# An antibody Fv against the strand and helix of an ACT domain

A methionine sat in the middle of this site, on a strand that presented both its backbone and its side chains to the antibody, with a helix alongside. The target was an ACT domain-containing protein from a Gemmatimonadota bacterium. All structures and binding effects described here were computed, and none was measured.

Target sequence: MSVPMAYALSLHVDQDLLALGRAIGELRRRNLKVSAITLGPGADAGQARLTVIVDADEGTVEMAMRKLLKVSGVRGAMRELQ

Starting Fv: VH: QVQLQESGPGLVKPSETLSLTCTVSGGSKSFRYQSWGWIRQPPGKGLEWIGSIRVRGGTNYNPSLKSRVTISVDTSKNQFSLKMNSMTAADTAVYYCARINYVLVPGNETTLEIVFRYWGQGTLVTVSS VL: QSALTQPPSVSGAPGQRVAISCTGSSADSLGGSFVHWYQQLPRTAPKLLIYGGKFRLSGVPDRFSGSQSGTSASLVITGLQPEDEADYFCQSSDLSTNSQVFGTGTKVTVL

Computed backbone of the complex, before any changes:
């Protein structure tokens, strides 16, 4: 584990409150330090883009991405160091 | 607003070593935790991945080039470099540096994949006798 | 040895639909990974359009769409515009060697 850094996680999620709630719940279960959550229109109909800024080390962020992709309604993820 | 800029010689003699540097500026906050790549494109032809470097994950090289390529990072200068030995005319190409983002999509095996999100403008390297 | 084959060129009139295929070699098609798509306008660096077979980056017009099944992936441009005239490349990982492979490239011509 290394130094915590700010990462943007850009998630493609289904556009429904249950999918969004499950994604946010996974972030909470992992006890991640979140400084921002932004919801915007997705690339396709029925999709949303959920962007989350997390403060964590790279390994913790990678594990979070893997867990998020197992959540029903989460279809893809990209991470970018801020 | 990350910006990448390749620099180095535009002309290299056959059998000599190419040395290119990519300088990273703007937007980027933590250079030493980023992952980088080098890609080249012969004039009028397609893209060829040369190699990638992750600060904590090491280096990966195109198997066809691996014996003569080295990628390195200088965190004090926000730079990363490409060294390619034994240049020939076939190595004449535009050389691009790029910053890597990681993506994940559900599948049989959930593996982080890389994409080249931000690119330099490219620099033409001609190998001429 | 992984290879990604694309048609050398496709063409269409403005407003039409064009499709670009990206096909892996016969062994492990696409190497068990997903296909990412890049647009390269004349004399410029490539630009990432789509990752993971179908996920468009912010700012990419919705007339660009991607799909992936089995041994191949496809990039479709509907409502073709003159500014779409460019070279298009797919990219995938060979997970067994941690290698990156680009497709052979497709020139899209707008008539």
């Amino acid at each position: 584990m290394s130094v915590p850094m700010a990462y943007a996680l850009s998630l493609h999620v289904d556009q429904d409150l249950l999918a969004l709630g499950r994604a946010i719940g996974e972030l909470r279960r992992r006890n991640l330090k979140v400084s921002a959550i932004t919801l915007g229109p997705g690339a396709d109909a029925g999709q949303a883009r959920l962007t989350v800024i997390v403060d964590a080390d790279e390994g913790t962020v990678e594990m979070a991405m893997r867990k998020l992709l197992k959540v029903s309604g989460v279809r893809g993820a990209m991470r970018e160091l801020q | 607003q990350v910006q990448l800029q390749e620099s180095g010689p535009g002309l290299v003699k056959p059998s000599e070593t190419l040395s290119l540097t990519c300088t990273v500026s703007g937007g980027s906050k933590s250079f030493r935790y980023q992952s980088w790549g080098w890609i080249r494109q012969p004039p009028g032809k397609g893209l060829e991945w040369i190699g990638s470097i992750r600060v904590r994950g090491g280096t990966n090289y195109n198997p066809s080039l691996k014996s003569r390529v080295t990628i390195s990072v200088d965190t004090s200068k926000n730079q990363f470099s490409l060294k390619m030995n034994s240049m020939t005319a076939a190595d004449t190409a535009v050389y691009y540096c790029a910053r890597i983002n990681y993506v994940l999509v559900p599948g049989n095996e959930t593996t982080l994949e890389i994409v080249f999100r931000y690119w330099g403008q490219g620099t033409l390297v001609t190998v001429s006798s | 040895q992984s290879a990604l084959t694309q048609p050398p060129s496709v063409s269409g009139a403005p407003g039409q639909r064009v499709a670009i295929s990206c096909t892996g070699s016969s062994a492990d098609s696409l190497g068990g990974s997903f296909v990412h798509w890049y647009q390269q306008l004349p004399r410029t660096a490539p630009k990432l359009l789509i990752y993971g077979g179908k996920f468009r980056l912010s700012g990419v017009p919705d007339r660009f769409s991607g799909s992936q099944s089995g041994t191949s992936a496809s990039l479709v441009i509907t409502g073709l515009q003159p500014e779409d005239e460019a070279d298009y490349f797919c990219q995938s990982s060979d997970l067994s060697t941690n290698s990156q492979v680009f497709g052979t490239g497709t020139k899209v011509t707008v008539l």

Antibody residues carry H: or L: for the heavy or light chain and are numbered sequentially along each chain. Residues without a prefix, such as the central M78 or the histidine H12, belong to the target. Each step was compared with the parent sequence, the best design up to that point.

## CDR-H3 along the strand and helix

In step 1, H:Y102E + H:T110R was predicted to bind more weakly and was dropped. Within CDR-H3, H:Y102 had paired its backbone with R79 and lain against that residue, while the backbone of H:T110 had hydrogen-bonded to R66. The mutant could not be placed reliably on the target. Glutamate might seem a natural partner for R79, but it removed a broad ring, and the new arginine may have been repelled by R66.

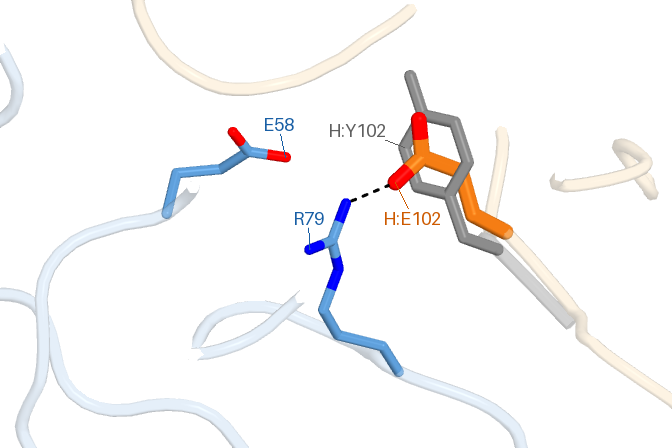
H:Y102E near E58 and R79, with the old side chain in gray, the new one in orange and target residues in blue. In every panel, a dashed line is a polar contact in that particular model; only those that persist from model to model count as bonds in the text.

Step 2, H:L104I + L:R56I, was expected to reduce affinity, so the parent sequence stayed. Isoleucine at H:104 preserved leucine's packing against the helix residues M65, R66 and L69, along with its backbone bond to A77. In CDR-L2, L:I56 still touched A43 and its backbone bonded to R49, but arginine's salt bridge to D44 and hydrogen bond to the A43 backbone were gone. Those polar losses were the likelier cost, although neither mutation was tested alone.

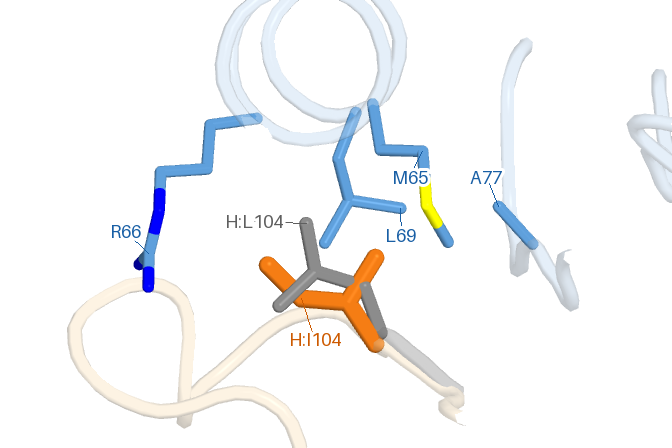
H:L104I with M65, R66, L69 and A77.

The H:K29Q + H:L112K design of step 3 was also predicted to bind more weakly and was set aside. H:K29 in CDR-H1 had made no lasting contact, whereas H:L112 in CDR-H3 had rested on E62 and M65. No dependable complex emerged. Lysine could in principle pair with E62, but the nonpolar surface of M65 may have suited leucine better.

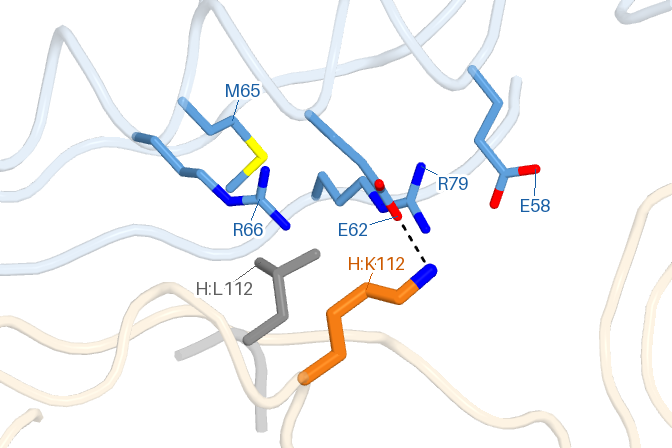
H:L112K with E58, E62, M65, R66 and R79.

## Both chains around M78

Step 4 introduced H:Y102W + L:Y51F, which was expected to reduce affinity sharply and was discarded. The framework residue L:Y51 had packed against H12, A77 and M78 and hydrogen-bonded to H12 and the A77 backbone. Phenylalanine lacks the hydroxyl for such bonds, and tryptophan may have crowded the backbone pairing with R79. With the binding mode left uncertain, the two effects could not be separated.

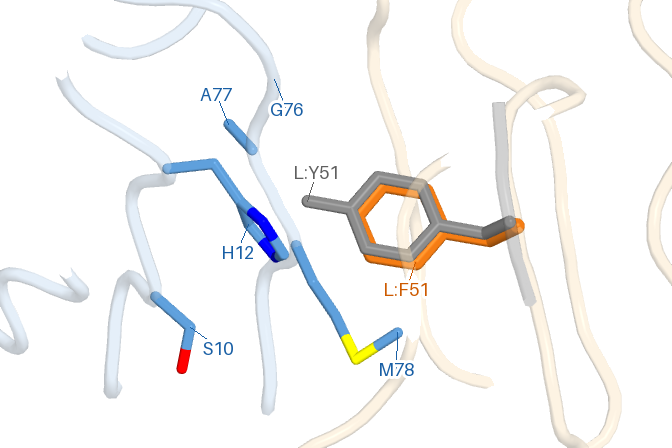
L:Y51F with S10, H12, G76, A77 and M78.

With H:N101K + H:L104K, step 5 was predicted to bind far more weakly, leaving the parent sequence unchanged. H:N101 had lain against M78 and E80, and H:L104 against M65, R66 and L69. The model found no convincing arrangement for the mutant. Both lysines put charge beside nonpolar surface, where shedding water is costly, and the one at H:104 would also have faced the positive R66.

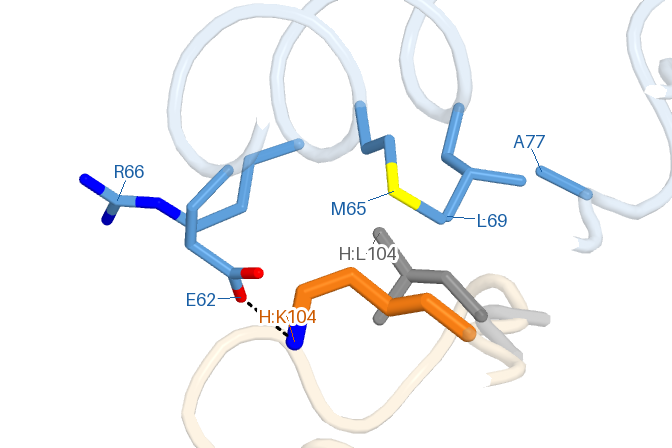
H:L104K with E62, M65, R66, L69 and A77.

## The target's C-terminal end

In step 6, H:S30N was predicted to bind more tightly and became the parent sequence. Serine at this CDR-H1 position had touched only L81. Asparagine kept that contact, reached M5 and hydrogen-bonded to the backbone of Q82. Its longer, still polar side chain apparently spanned a gap that serine could not.

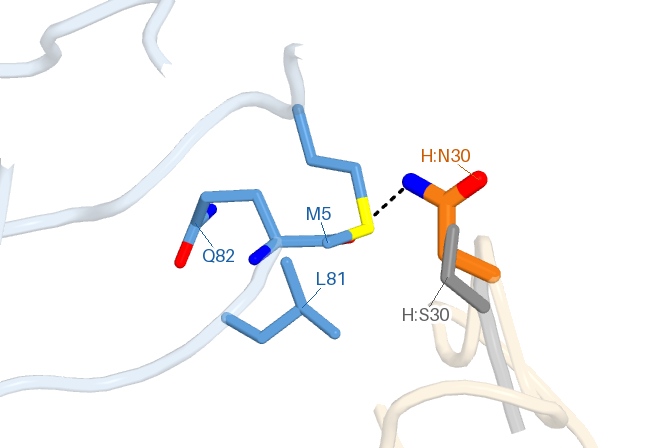
H:S30N with M5, L81 and Q82.

H:Y118S, in step 7, was expected to reduce affinity and was not kept. At the base of CDR-H3, tyrosine had both packed against E80 and hydrogen-bonded to it, while serine made no lasting contact. Bonds from H:Q34 to the L81 backbone and from the L:R56 backbone to R49 also disappeared. A hydroxyl was evidently of little use without the ring that carried it to E80.

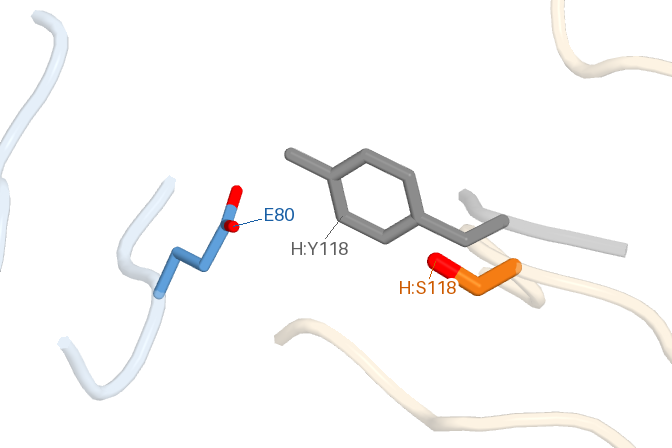
H:Y118S with E80.

Step 8 combined H:N101W + H:R117N + L:Y51L, was predicted to bind much more weakly and was abandoned. In the parent sequence, H:N101 hydrogen-bonded to E80 as well as packing on it and M78, H:R117 in CDR-H3 grazed M78, and L:Y51 bonded to H12 and A77. The mutant had no trustworthy placement. Added bulk at H:101 and the loss of the light-chain tyrosine were both plausible causes.

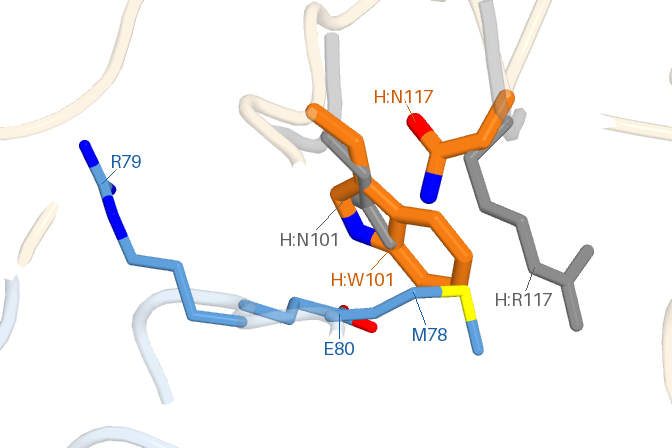
H:N101W + H:R117N with M78, R79 and E80.

## The CDR-H3 tip beside R75

In step 9, H:V105I + H:P106L was expected to enhance affinity and was carried forward. H:105 only brushed the target before and after. H:P106 had packed on L69 and R75; leucine gave up L69 but added a backbone-to-backbone hydrogen bond with R75. Proline has no amide hydrogen to donate, so replacing it probably allowed that bond. Elsewhere, H:E109 settled against L69, L:K54 replaced L:R56 as the salt-bridge partner of D44, and H:Q34 lost its bond to L81.

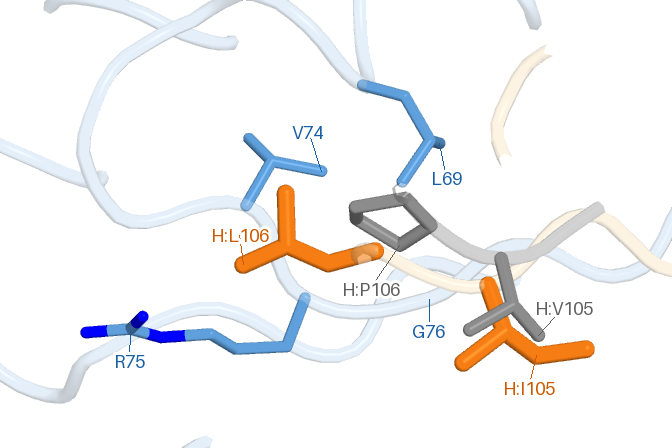
H:V105I + H:P106L with L69, V74, R75 and G76.

Step 10, H:S35Y + H:L106A, was predicted to bind far more tightly and became the parent sequence. Alanine retained both the backbone bond and the packing with R75, so these needed no large side chain. Neither serine nor tyrosine at H:35 in CDR-H1 held a steady target contact in this comparison. H:Q34 regained its bond to L81, H:E109 reached K70 and H:R117 packed on M78, while the L:K54 salt bridge was lost. The loops may have seated better, but the mutated residues' own contacts did not explain so large a gain.

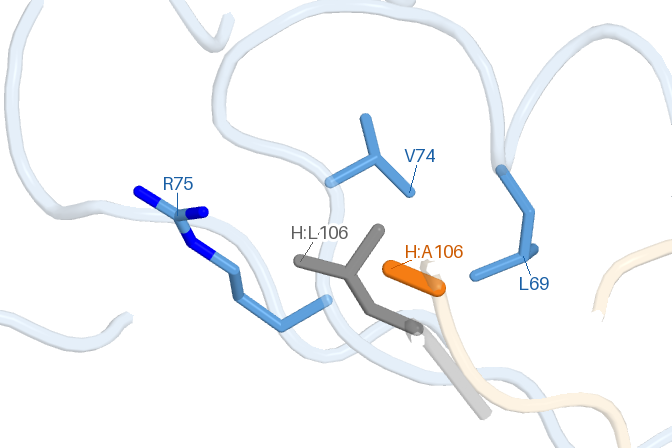
H:L106A with L69, V74 and R75.

## Heavy-chain contacts with M5, R79 and E58

H:Y33F + H:R99K, in step 11, left predicted affinity about the same and was not adopted. Phenylalanine in CDR-H1 packed on M5 as tyrosine had, suggesting that the hydroxyl was dispensable. At the start of CDR-H3, lysine only skimmed E80 and L81, losing arginine's salt bridge to E80. That bridge may have contributed little, unless the other mutation offset its loss.

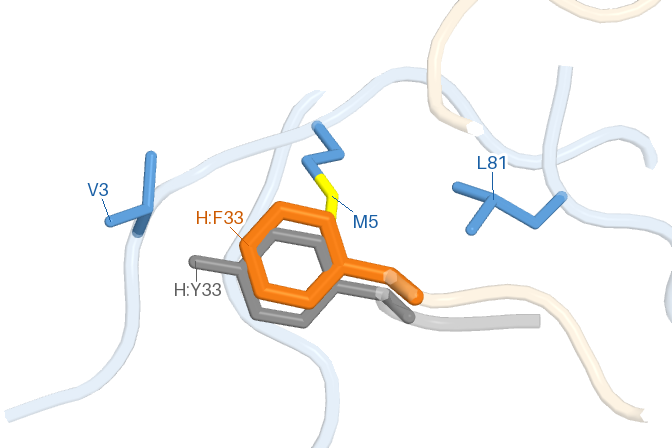
H:Y33F with V3, M5 and L81.

In step 12, H:Y102F was predicted to bind about as tightly as the parent sequence, which was retained. Phenylalanine preserved the backbone pairing and packing with R79, though H:R117 slipped off M78. The tyrosine hydroxyl therefore appeared unnecessary here.

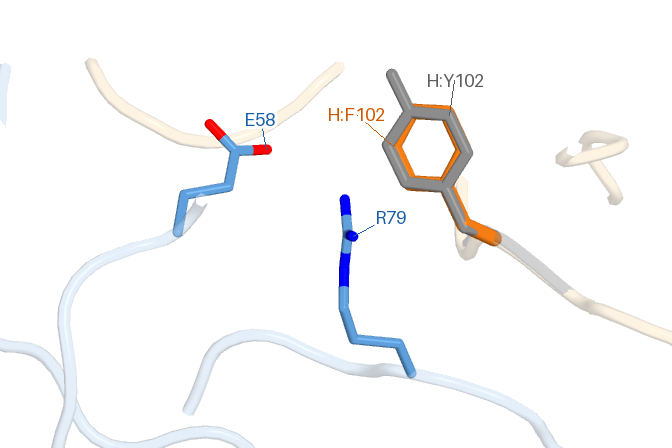
H:Y102F with E58 and R79.

Step 13, H:R54H, was expected to reduce affinity greatly and was rejected. This CDR-H2 arginine had formed a salt bridge with E58 on the helix. Histidine, shorter and mostly uncharged, scarcely reached it. H:Y35 gained a hydrogen bond to E58, but the H:Q34 bond to L81 and the H:R117 packing on M78 were lost. A long, positive side chain seemed important at this position.

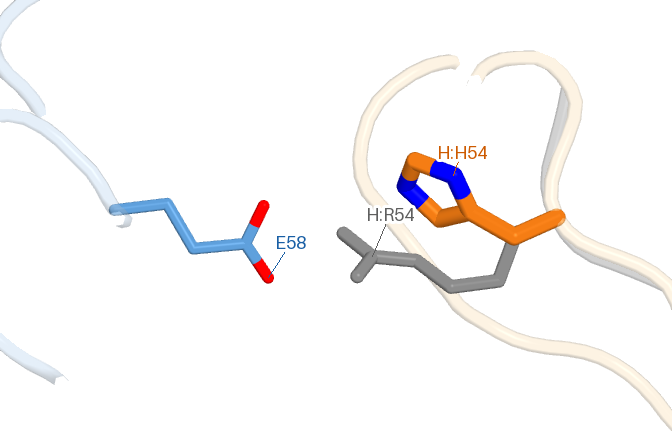
H:R54H with E58.

The H:G57R + H:Y102F + H:T110N design of step 14 was predicted to bind more tightly and became the parent sequence. In CDR-H2, glycine had made no steady contact, and arginine came just within reach of E58. H:F102 and H:N110 kept the backbone bonds to R79 and R66, while H:R117 left M78. Since H:Y102F alone had been neutral, the gain probably involved the other mutations, perhaps through extra positive charge near E58.

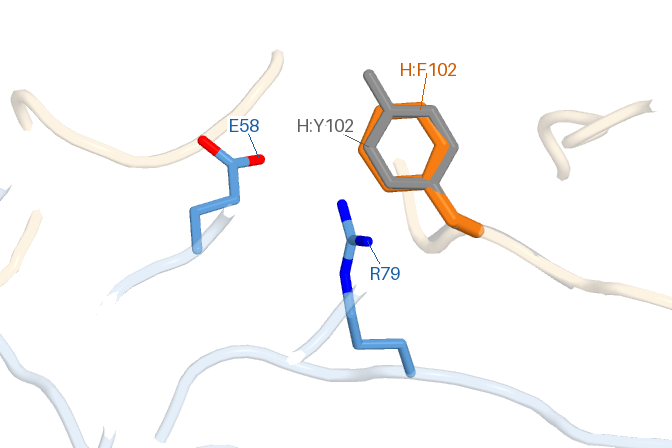
H:Y102F with E58 and R79.

## Aromatic residues flanking the strand

Step 15, H:Y118S + L:F55Y, was expected to reduce affinity and was dropped. Serine again lost tyrosine's contacts with E80, and H:N101 lost its hydrogen bond to the same residue. In CDR-L2, tyrosine kept phenylalanine's packing on H12 and R75 but not on G76. Because H:Y118S had been unfavorable alone, it could have accounted for the result, leaving the effect of L:F55Y unclear.

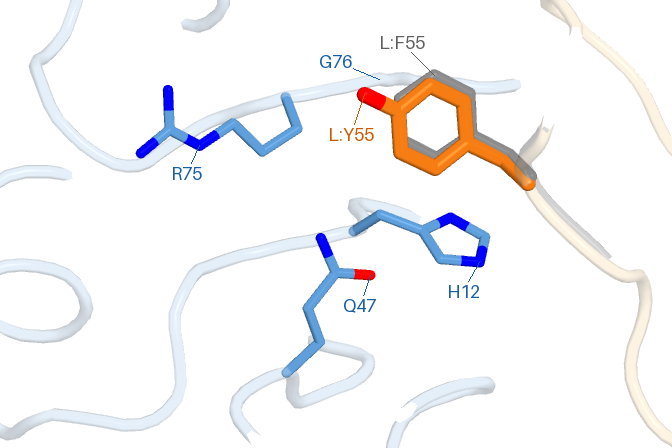
L:F55Y with H12, Q47, R75 and G76.

In step 16, H:Y33R + H:A106L was predicted to bind far more weakly and was not kept. Arginine still touched M5, and leucine maintained the contacts with R75. However, packing was lost between H:E109 and K70, L:Y51 and G76, and L:L57 and M78. Charge beside M5 may have hurt, as may renewed bulk at H:106. The latter would agree with step 10, though neither step isolated that position.

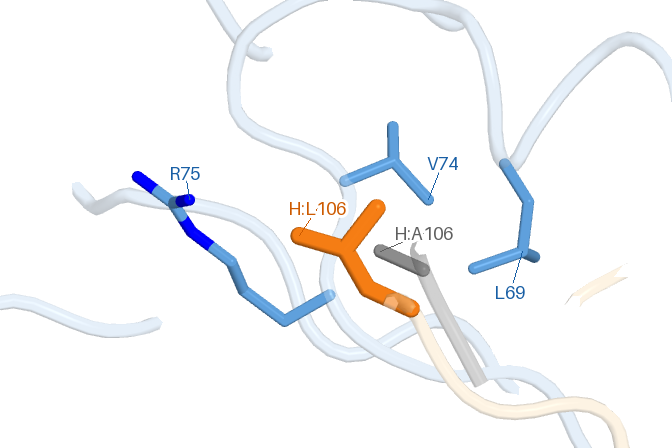
H:A106L with L69, V74 and R75.

## The assembled interface

The best design came from step 14 and was predicted to bind far more tightly than the starting Fv, with a confidently modelled interface. It carried H:S30N + H:S35Y + H:G57R + H:Y102F + H:V105I + H:P106A + H:T110N and an unchanged light chain.

Final Fv: VH: QVQLQESGPGLVKPSETLSLTCTVSGGSKNFRYQYWGWIRQPPGKGLEWIGSIRVRRGTNYNPSLKSRVTISVDTSKNQFSLKMNSMTAADTAVYYCARINFVLIAGNENTLEIVFRYWGQGTLVTVSS VL: QSALTQPPSVSGAPGQRVAISCTGSSADSLGGSFVHWYQQLPRTAPKLLIYGGKFRLSGVPDRFSGSQSGTSASLVITGLQPEDEADYFCQSSDLSTNSQVFGTGTKVTVL

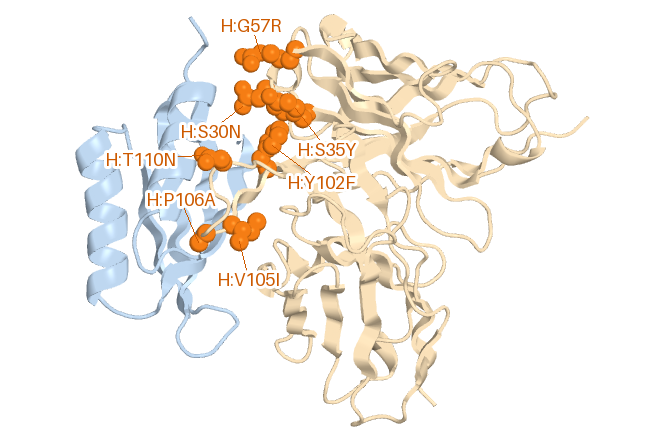
The whole final complex, with the target in pale blue, the binder in pale orange and side chains that differ from the start as orange spheres.

## What the target wants from a binder

The predictions favored a CDR-H3 that paired its backbone with R75, A77 and R79, using tyrosine or phenylalanine at H:102 and a small, non-proline residue at H:106. Leucines at H:104 and H:112 covered the helix around M65.

The clearest side-chain preferences, each tested alone, were arginine at H:54 for E58, tyrosine at H:118 for E80, and asparagine at H:30 for M5, L81 and Q82. Combined mutations gave less direct support for keeping asparagine at H:101, an aromatic ring at H:33, tyrosine at L:51 against H12 and A77, and arginine at L:56 near D44.

The predictions argued against shortening the side chains at H:54 and H:118 and, more tentatively, against added bulk at H:101, H:102 or H:106 and new charges facing M5, M65 or M78.